# Substitutions in a minibinder against a Streptomycetaceae alpha/beta fold hydrolase

The target is an alpha/beta fold hydrolase from Streptomycetaceae.

Target sequence: MTSSGLVECGDGAVWAQDSGGDGPPLVLLHPGVGDSRIWDGLWDRLTARHRLVRYDVRGYGRSPEPAGSYSHVADLHAVLDRFGLDRVHLVGCSMGGGTALGFALRHPGRVASLVLACPGVPGYPWPDEPESDAEDERLVAAGDLAGLTAFGLREWAASGSDAAAVEQLRSAARA

Starting binder sequence: MPVTLDDGFPPYNLLEILRRNLDNATVRPVGDPDDGVVRAEVTIRDDDGELVTIPVVVVDRDALR

This is the structural model for those sequences.
């Protein structure tokens, strides 16, 4: 059911995973630390009703180092095309939120909704202290995704998502 | 603004990324903003000139305290 492996992206590749199934597609974009495994908790709770896709950004986790310059937006586009996804919901944390927004600005017809988790104050420069920033991002991803999911579910319900899918996601977010 | 991070998409400035793209997009807040939560509709002009509206929820650490 779940499939994983390298997806070709221009002159490089990213490791990606697709839960499969017929549910609405939800694509999960990791922050600038760690890799797509930050989504493990949400993955197990959401696959009953959603098709989930995640990938490791080039040079993160299981994805090869980039050979030259590359585009985060172009890589996302390649992942969607490889899995046959036309219009998706994007969930992005920090760096992944920037990718989701950039993708929507470039390819708005491919995006059904955005949920963007920003671990800092908007407009405030991040300090050059990676250990502190990494811990904040881990706390957002590990402890605050329930709240993020709850807000995303309300936006999906407003867009016409069915009540059963909303209740499943609310139950996952409360755990 | 130091450019020591990935200049493509600095995560600390998501609202500034939206503001820089106002020629292609408009942002309409939905409801009242509160404690680190912004709900909005973003309307973007695609390459064919058509307007596409995307619901967006932005949350930061303060929203989840």
């Amino acid at each position: 059911m779940t499939s994983s492996g390298l997806v070709e992206c221009g002159d490089g590749a990213v490791w990606a995973q697709d839960s499969g199934g017929d549910g609405p597609p939800l694509v999960l974009l990791h922050p600038g630390v760690g890799d797509s495994r930050i989504w493990d908790g949400l993955w197990d709770r959401l696959t009953a009703r959603h098709r989930l896709v995640r990938y490791d950004v080039r040079g993160y986790g299981r994805s090869p180092e980039p050979a030259g310059s590359y585009s985060h937006v172009a890589d996302l586009h390649a992942v969607l095309d490889r899995f046959g996804l036309d219009r998706v919901h994007l969930v992005g944390c920090s760096m992944g939120g920037g990718t989701a927004l950039g993708f929507a600005l470039r390819h708005p017809g491919r995006v059904a909704s955005l949920v963007l988790a920003c671990p800092g104050v908007p407009g405030y420069p991040w300090p050059d202290e990676p250990e502190s920033d990494a811990e904040d991002e881990r706390l957002v991803a590990a402890g605050d995704l329930a709240g993020l999911t709850a807000f995303g579910l309300r936006e999906w319900a407003a867009s016409g998502s069915d009540a059963a899918a909303v209740e499943q996601l609310r139950s996952a977010a409360r755990a | 603004m130091p450019v020591t991070l990935d200049d493509g998409f600095p995560p600390y400035n998501l609202l500034e990324i939206l503001r820089r793209n106002l020629d292609n997009a408009t942002v309409r807040p939905v409801g009242d903003p509160d404690d680190g939560v912004v709900r909005a509709e973003v309307t973007i002009r695609d390459d064919d000139g058509e307007l596409v509206t995307i619901p967006v929820v932005v949350v930061d650490r303060d929203a989840l305290r």

All structures and binding changes described here are computed predictions, not measurements.

## Step 1. I17L/R20Y/V57T

For binding to the target, I17L/R20Y/V57T is predicted to be beneficial. Binder helix positions 17 and 20 previously make no stable contact. In a shifted pose, L17 rests against target Y124 and W126, while Y20 lies on target G123 and Y124 and hydrogen-bonds to the G123 backbone. Binder strand residue T57 keeps the backbone hydrogen bonds to target L114 and L116 and adds contact with W156. Nonpolar packing on the aromatic loop plausibly helps, although no substitution is isolated. This variant becomes the baseline.

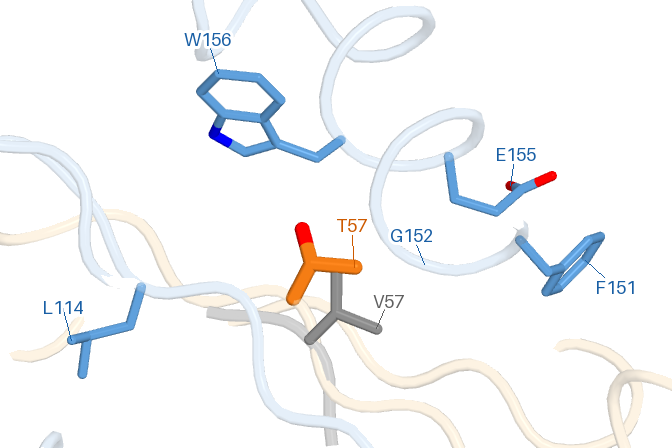
V57T near target L114, F151, G152, E155 and W156, with the old side chain gray, the new one orange and target residues blue. Dashes in these pictures mark polar contacts in a single prediction; some don't hold up in repeat predictions, and the text doesn't count them.

## Step 2. N21A

The predicted effect of N21A on target engagement is an improvement over the baseline. In the binder helix, asparagine contacts target L101 and V121, whereas alanine touches only V121. Contacts also disappear elsewhere, so added packing does not explain the gain. A small, helix-favoring residue may suit this nonpolar site better than an amide. N21A joins the baseline.

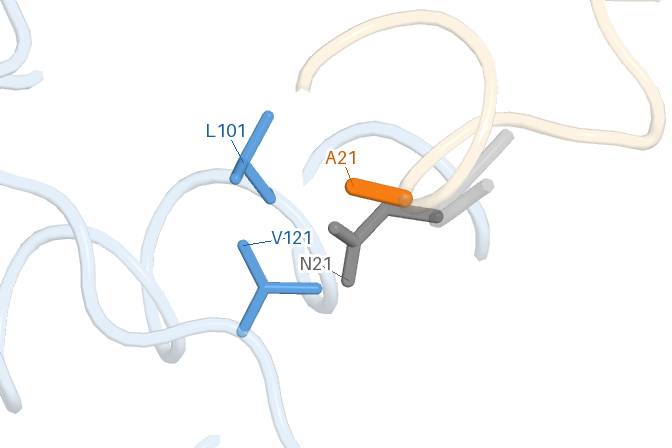
N21A beside target L101 and V121.

## Step 3. L17K/L18S/R61I

Compared with the baseline, L17K/L18S/R61I produces far looser predicted binding. Binder L17 sits among target P119, V121, Y124 and W126, but in the variant's different pose lysine only grazes G98 and G102. Binder S18 loses the leucine's marginal contacts, while loop residue I61 gains packing on target A117, C118 and P119 and a backbone hydrogen bond to C118. A charge at the hydrophobic position 17 is one likely cost. The baseline stands.

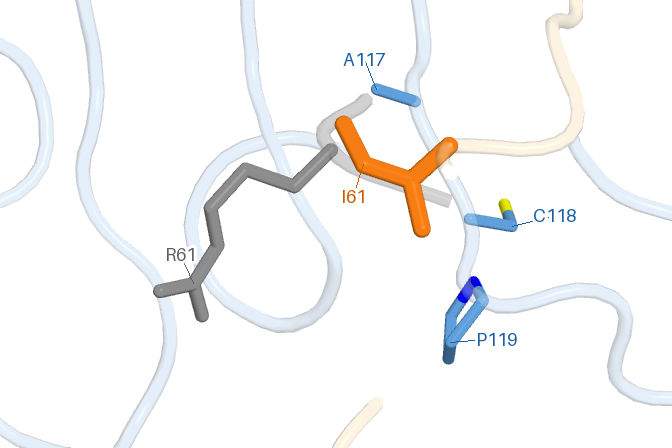
R61I with target A117, C118 and P119, the old binder superposed on the new pose.

## Step 4. Y20R/A21Y/V59I

The prediction for Y20R/A21Y/V59I is much worse than for the baseline, which is retained. Binder R20 loses the tyrosine's packing and hydrogen bond on the target loop, and Y21 merely brushes target L105 instead of contacting V121. Binder I59 preserves its strand hydrogen bonds but, as the pose shifts, leaves target L148, F151 and G152. Both the helix and the strand lose packing, so the cause cannot be assigned to one site.

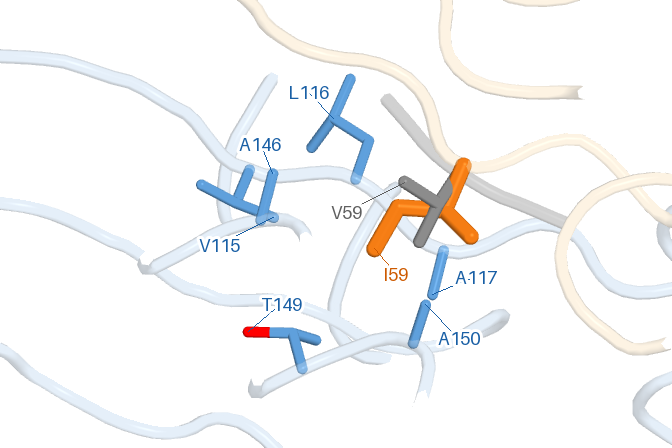
V59I with target V115, L116, A117, A146, T149 and A150, the old binder superposed on the new pose.

## Step 5. P11N/L17I/L22E

The next combination, P11N/L17I/L22E, is predicted to hurt binding. Binder loop residue N11 gains a hydrogen bond to the target S94 backbone, but I17 trades the leucine's aromatic neighbors for target C118. Binder E22 gives up the packing of L22 on target L101 and L105, a surface poorly suited to a carboxylate. The pose shifts and binder Y20 loses its hold on target V121 and G123. The new polar contacts apparently do not compensate, and the baseline is kept.

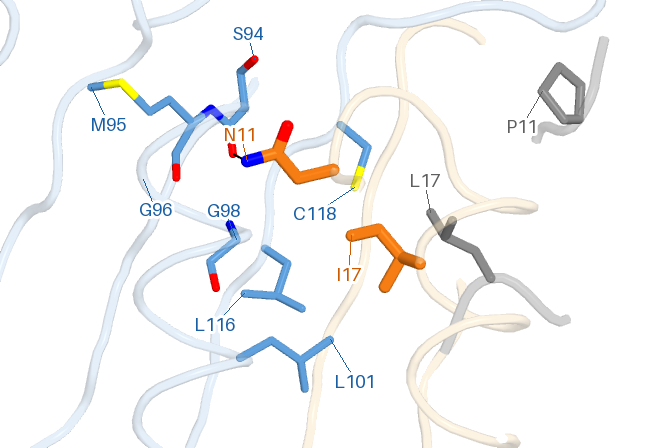
L17I and P11N near target S94, M95, G96, G98, L101, L116 and C118.

## Step 6. D60I

For binding to the target, D60I is predicted to be detrimental and is not adopted. At this binder loop position, aspartate and isoleucine both make only glancing contact with target C118 and L148. Elsewhere, binder Y20 loses contact with target P125. These small differences do not explain the result; the largely unburied position may simply favor a polar residue.

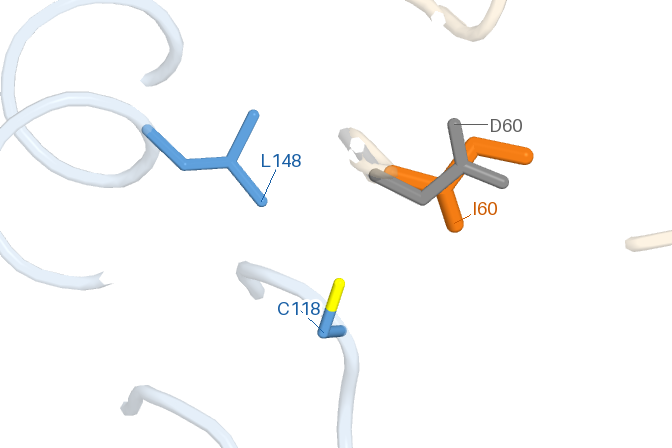
D60I beside target C118 and L148.

## Step 7. D34I

The predicted effect of D34I leaves target engagement comparable to the baseline. Neither side chain at this binder loop position contacts the target consistently, which may explain the tolerance. Binder T57 gains packing on target E155 and W156 without evident benefit. The baseline keeps D34.

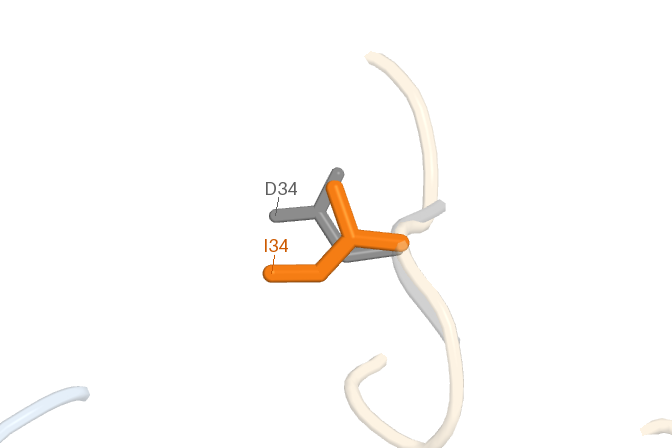
D34I, with no target residue close enough to be drawn.

## Step 8. D47E/D60E/R61K

Compared with the baseline, D47E/D60E/R61K produces roughly equivalent predicted binding. All three substitutions lie in binder loops and conserve charge. E47 loses the aspartate's salt bridge to target R106, while K61 gains one to target D136 and contacts L139. Binder E60 remains at the edge of the interface. The loss and gain may cancel, or both salt bridges may contribute little. None is carried forward.

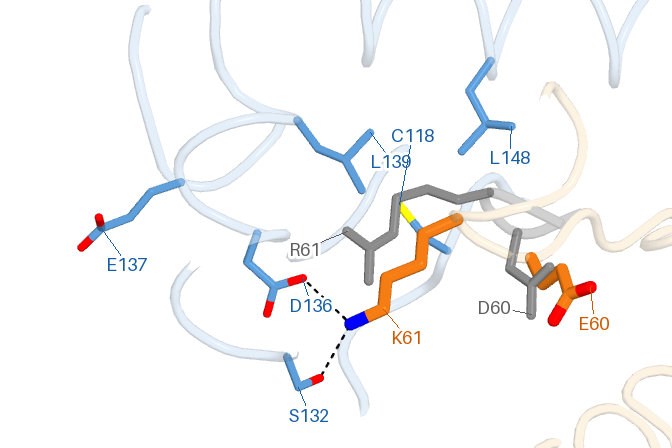
R61K and D60E near target C118, S132, D136, E137, L139 and L148.

## Step 9. D46W/V52Y/P55W

The prediction for D46W/V52Y/P55W is worse than for the baseline. On the binder strands, W46 and Y52 retain contact with target P108 and add R106 and G109, respectively. Binder W55 keeps the backbone hydrogen bond to target L114 but exchanges the proline's packing on S113 and S161 for A164 and A165. Binder I44 loses contact with target A104, suggesting that the added aromatic bulk disturbs an existing fit. The baseline is unchanged.

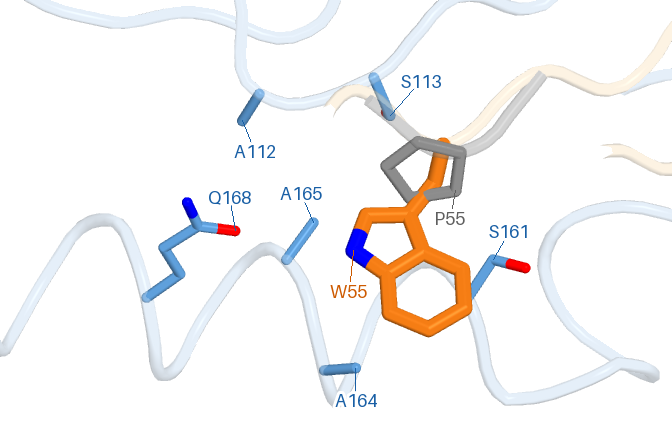
P55W near target A112, S113, S161, A164, A165 and Q168.

## Step 10. L17V/A21Q/V37I

L17V/A21Q/V37I is predicted to hurt binding and is set aside. Binder V17 retains target V121 but no longer reaches P119, Y124 or W126. Binder Q21 adds contacts with target L101 and P122, and strand residue I37 adds target E155 to its contact with F151. Binder V59 loses packing on target A117 and G152. The added contacts may be worth less than those lost at positions 17 and 59.

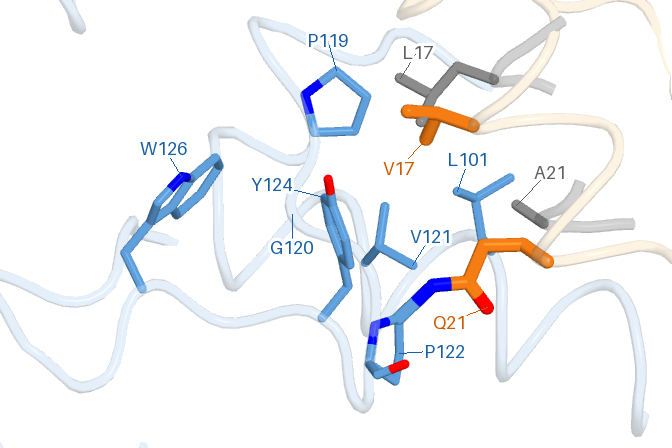
A21Q and L17V near target L101, P119, G120, V121, P122, Y124 and W126.

## Step 11. N13F/E16R/A21Q

For binding to the target, N13F/E16R/A21Q is predicted to be strongly detrimental. Binder N13 and E16 only skim target Y124 in the baseline. In a different pose, F13 lies against target G152 and W156, and R16 forms salt bridges with target D133 and D136. Binder Q21 is displaced from target V121. The new pairings are chemically reasonable but seem a poor exchange for the original placement of the helix. The baseline stands.

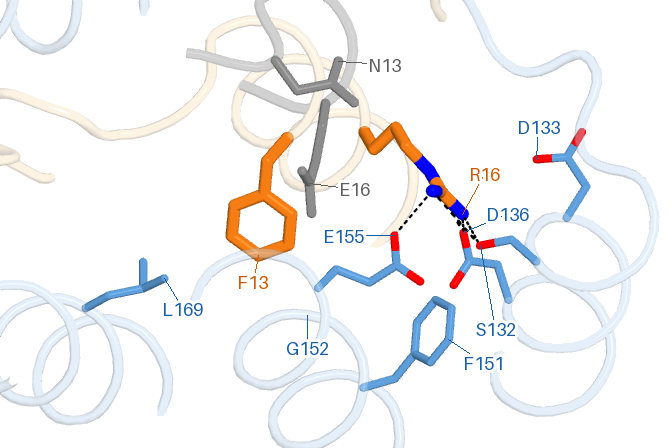
N13F and E16R with target S132, D133, D136, F151, G152, E155 and L169, the old binder superposed on the new pose.

## Step 12. L22I/V56I/D60I

The predicted effect of L22I/V56I/D60I on target engagement is a large reduction, so the baseline is retained. Binder strand residue I56 adds target L116 to its contact with L114, but I22 loses target L101 and L105, and I60 stays peripheral. The pose shifts, pulling binder Y20 off target V121 and G123. D60I is already unfavorable alone, although the lost packing at position 22 suggests that leucine's shape matters as well as its hydrophobicity.

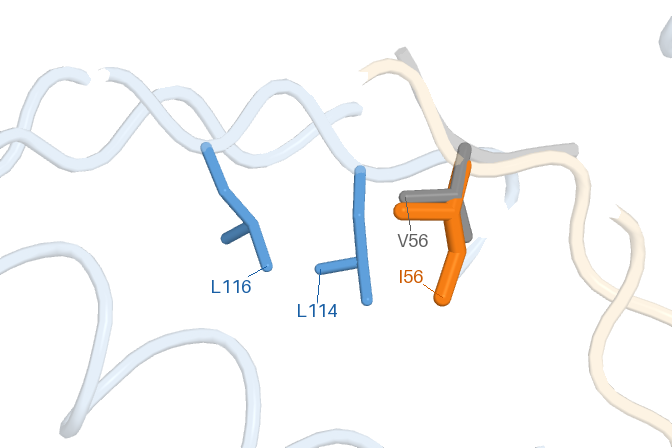
V56I beside target L114 and L116.

## Step 13. F9M/E16W/L18F

Compared with the baseline, F9M/E16W/L18F produces looser predicted binding. Binder M9 and F18 make no lasting contact. In the binder helix, W16 packs against target L101, P119, V121 and W126, while its neighbor L17 loses V121, Y124 and W126. The tryptophan appears to compete with the leucine for the same surface. These substitutions are dropped.

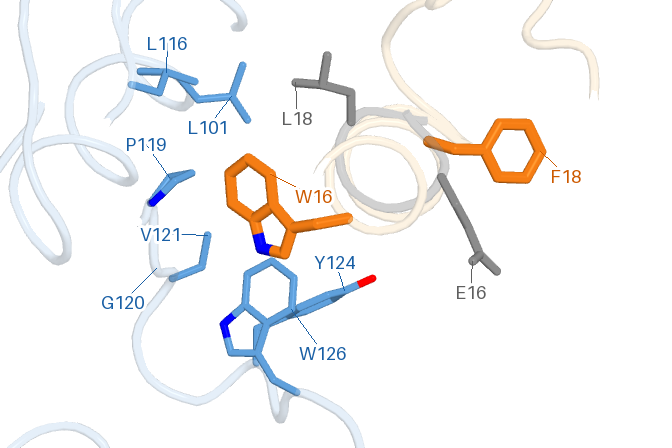
E16W and L18F with target L101, L116, P119, G120, V121, Y124 and W126, the old binder superposed on the new pose.

## Step 14. P11E/A21N/T57V

The prediction for P11E/A21N/T57V is far worse than for the baseline, which is kept. Binder E11 loses the proline's faint contact with target P127, and N21 loses target V121. Binder V57 keeps its strand hydrogen bonds and contacts target G152 and W156, but the pose shifts and binder Y20 loses its hydrogen bond to target G123. A21N reverses the gain of step 2 and probably accounts for part of the decline.

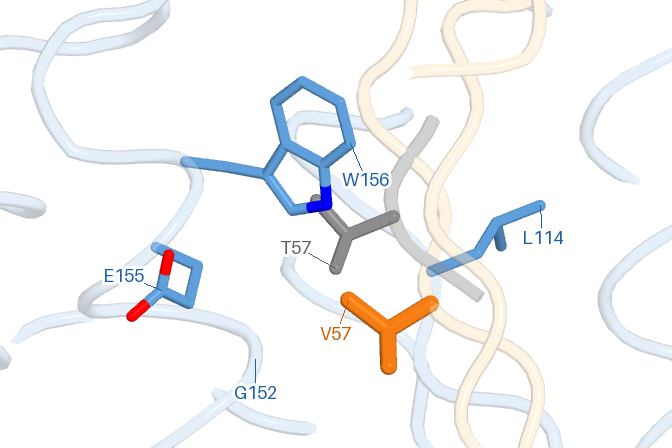
T57V near target L114, G152, E155 and W156.

## Step 15. I44V/I54Q/R61L

I44V/I54Q/R61L is predicted to hurt binding severely and is discarded. No reliable binding arrangement emerges, so only the old contacts can be interpreted. Binder strand residues I44 and I54 together cover target A104, L105, P108, V111 and S113, whereas R61 is marginal. Shortening one isoleucine and making the other polar plausibly undermines this mostly hydrophobic patch.

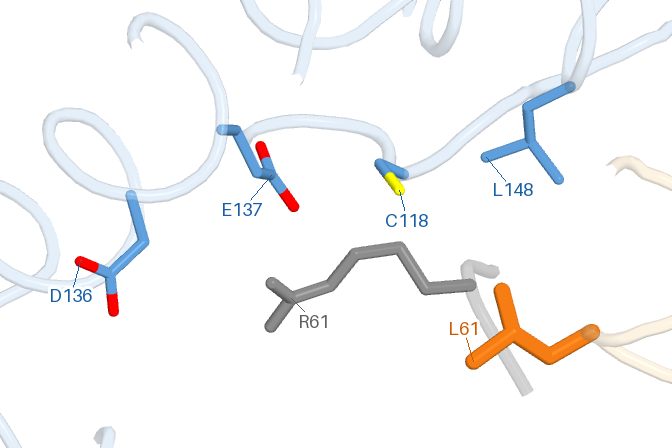
R61L with target C118, D136, E137 and L148, the variant superposed on the earlier design's pose.

## Step 16. F9Y/I44V/T57R

For binding to the target, F9Y/I44V/T57R is predicted to be strongly detrimental. Binder position 9 remains out of contact, and V44 keeps target L105 and P108 but loses A104. Binder R57 preserves the backbone hydrogen bonds, yet the pose shifts, separating binder V59 from target G152 and binder A63 from target F151. A long, charged side chain may fit poorly beside this target helix, although its effect is not isolated. The baseline stands.

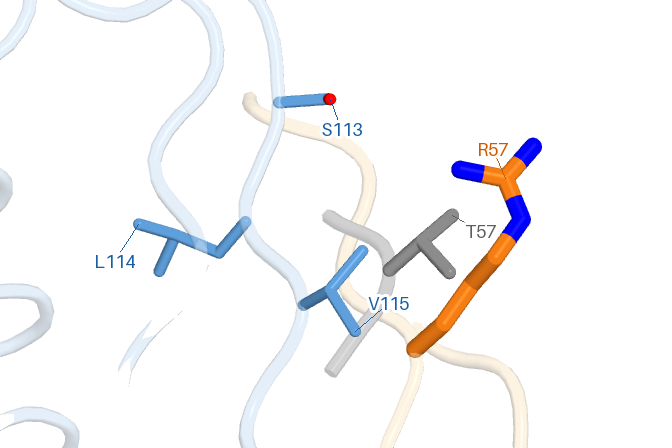
T57R with target S113, L114 and V115, the old binder superposed on the new pose.

## Step 17. Y12V/D23P/D34I

The predicted effect of Y12V/D23P/D34I on target engagement is an improvement over the baseline. All three positions lie in binder loops. V12 keeps the tyrosine's contact with target W126 and adds P127. P23 and I34 lightly touch target L105 and E155, respectively, where the aspartates make no stable contact. Because D34I alone is neutral, the gain probably involves better packing at position 12, a stiffer loop at 23, or the combination. All three are carried forward.

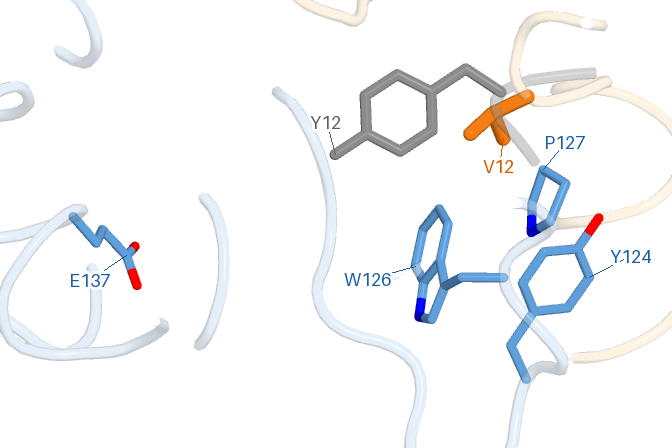
Y12V near target Y124, W126, P127 and E137.

## Final design and target preferences

The best design carries Y12V/I17L/R20Y/N21A/D23P/D34I/V57T. It has a confidently modelled interface and is predicted to bind far better than the starting binder.

Final binder sequence: MPVTLDDGFPPVNLLELLRYALPNATVRPVGDPIDGVVRAEVTIRDDDGELVTIPVTVVDRDALR

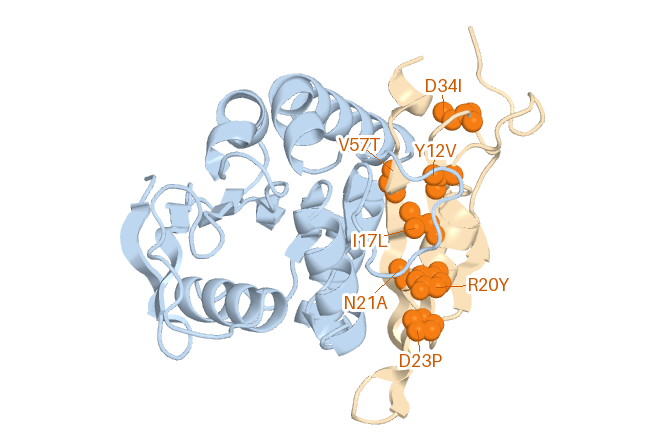
The final complex, with the target pale blue, the binder pale orange and side chains that differ from the start shown as orange spheres.

The predictions favor a binder strand whose residues 55, 57 and 59 form backbone hydrogen bonds with target L114, L116 and C118, flanked by closely fitted nonpolar packing. Binder I44 and I54 cover the patch around target P108, L22 meets target L101 and L105, and V59 contacts target L148, F151 and G152. Along the target loop from P119 to P127, the favored binder residues are leucine at 17, tyrosine at 20 and a small alanine at 21, with valine at 12 alongside.

The predictions disfavor isoleucine in place of the acidic residue at binder position 60. On the less direct evidence of combined substitutions, they also disfavor charge at 17, 20, 22 or 57, beta-branching at 17 or 22, a shorter side chain at 44, a polar one at 54, and added bulk at 16, 21 or 55. New salt bridges or aromatic contacts bring no predicted gain when they come at the expense of the existing packing.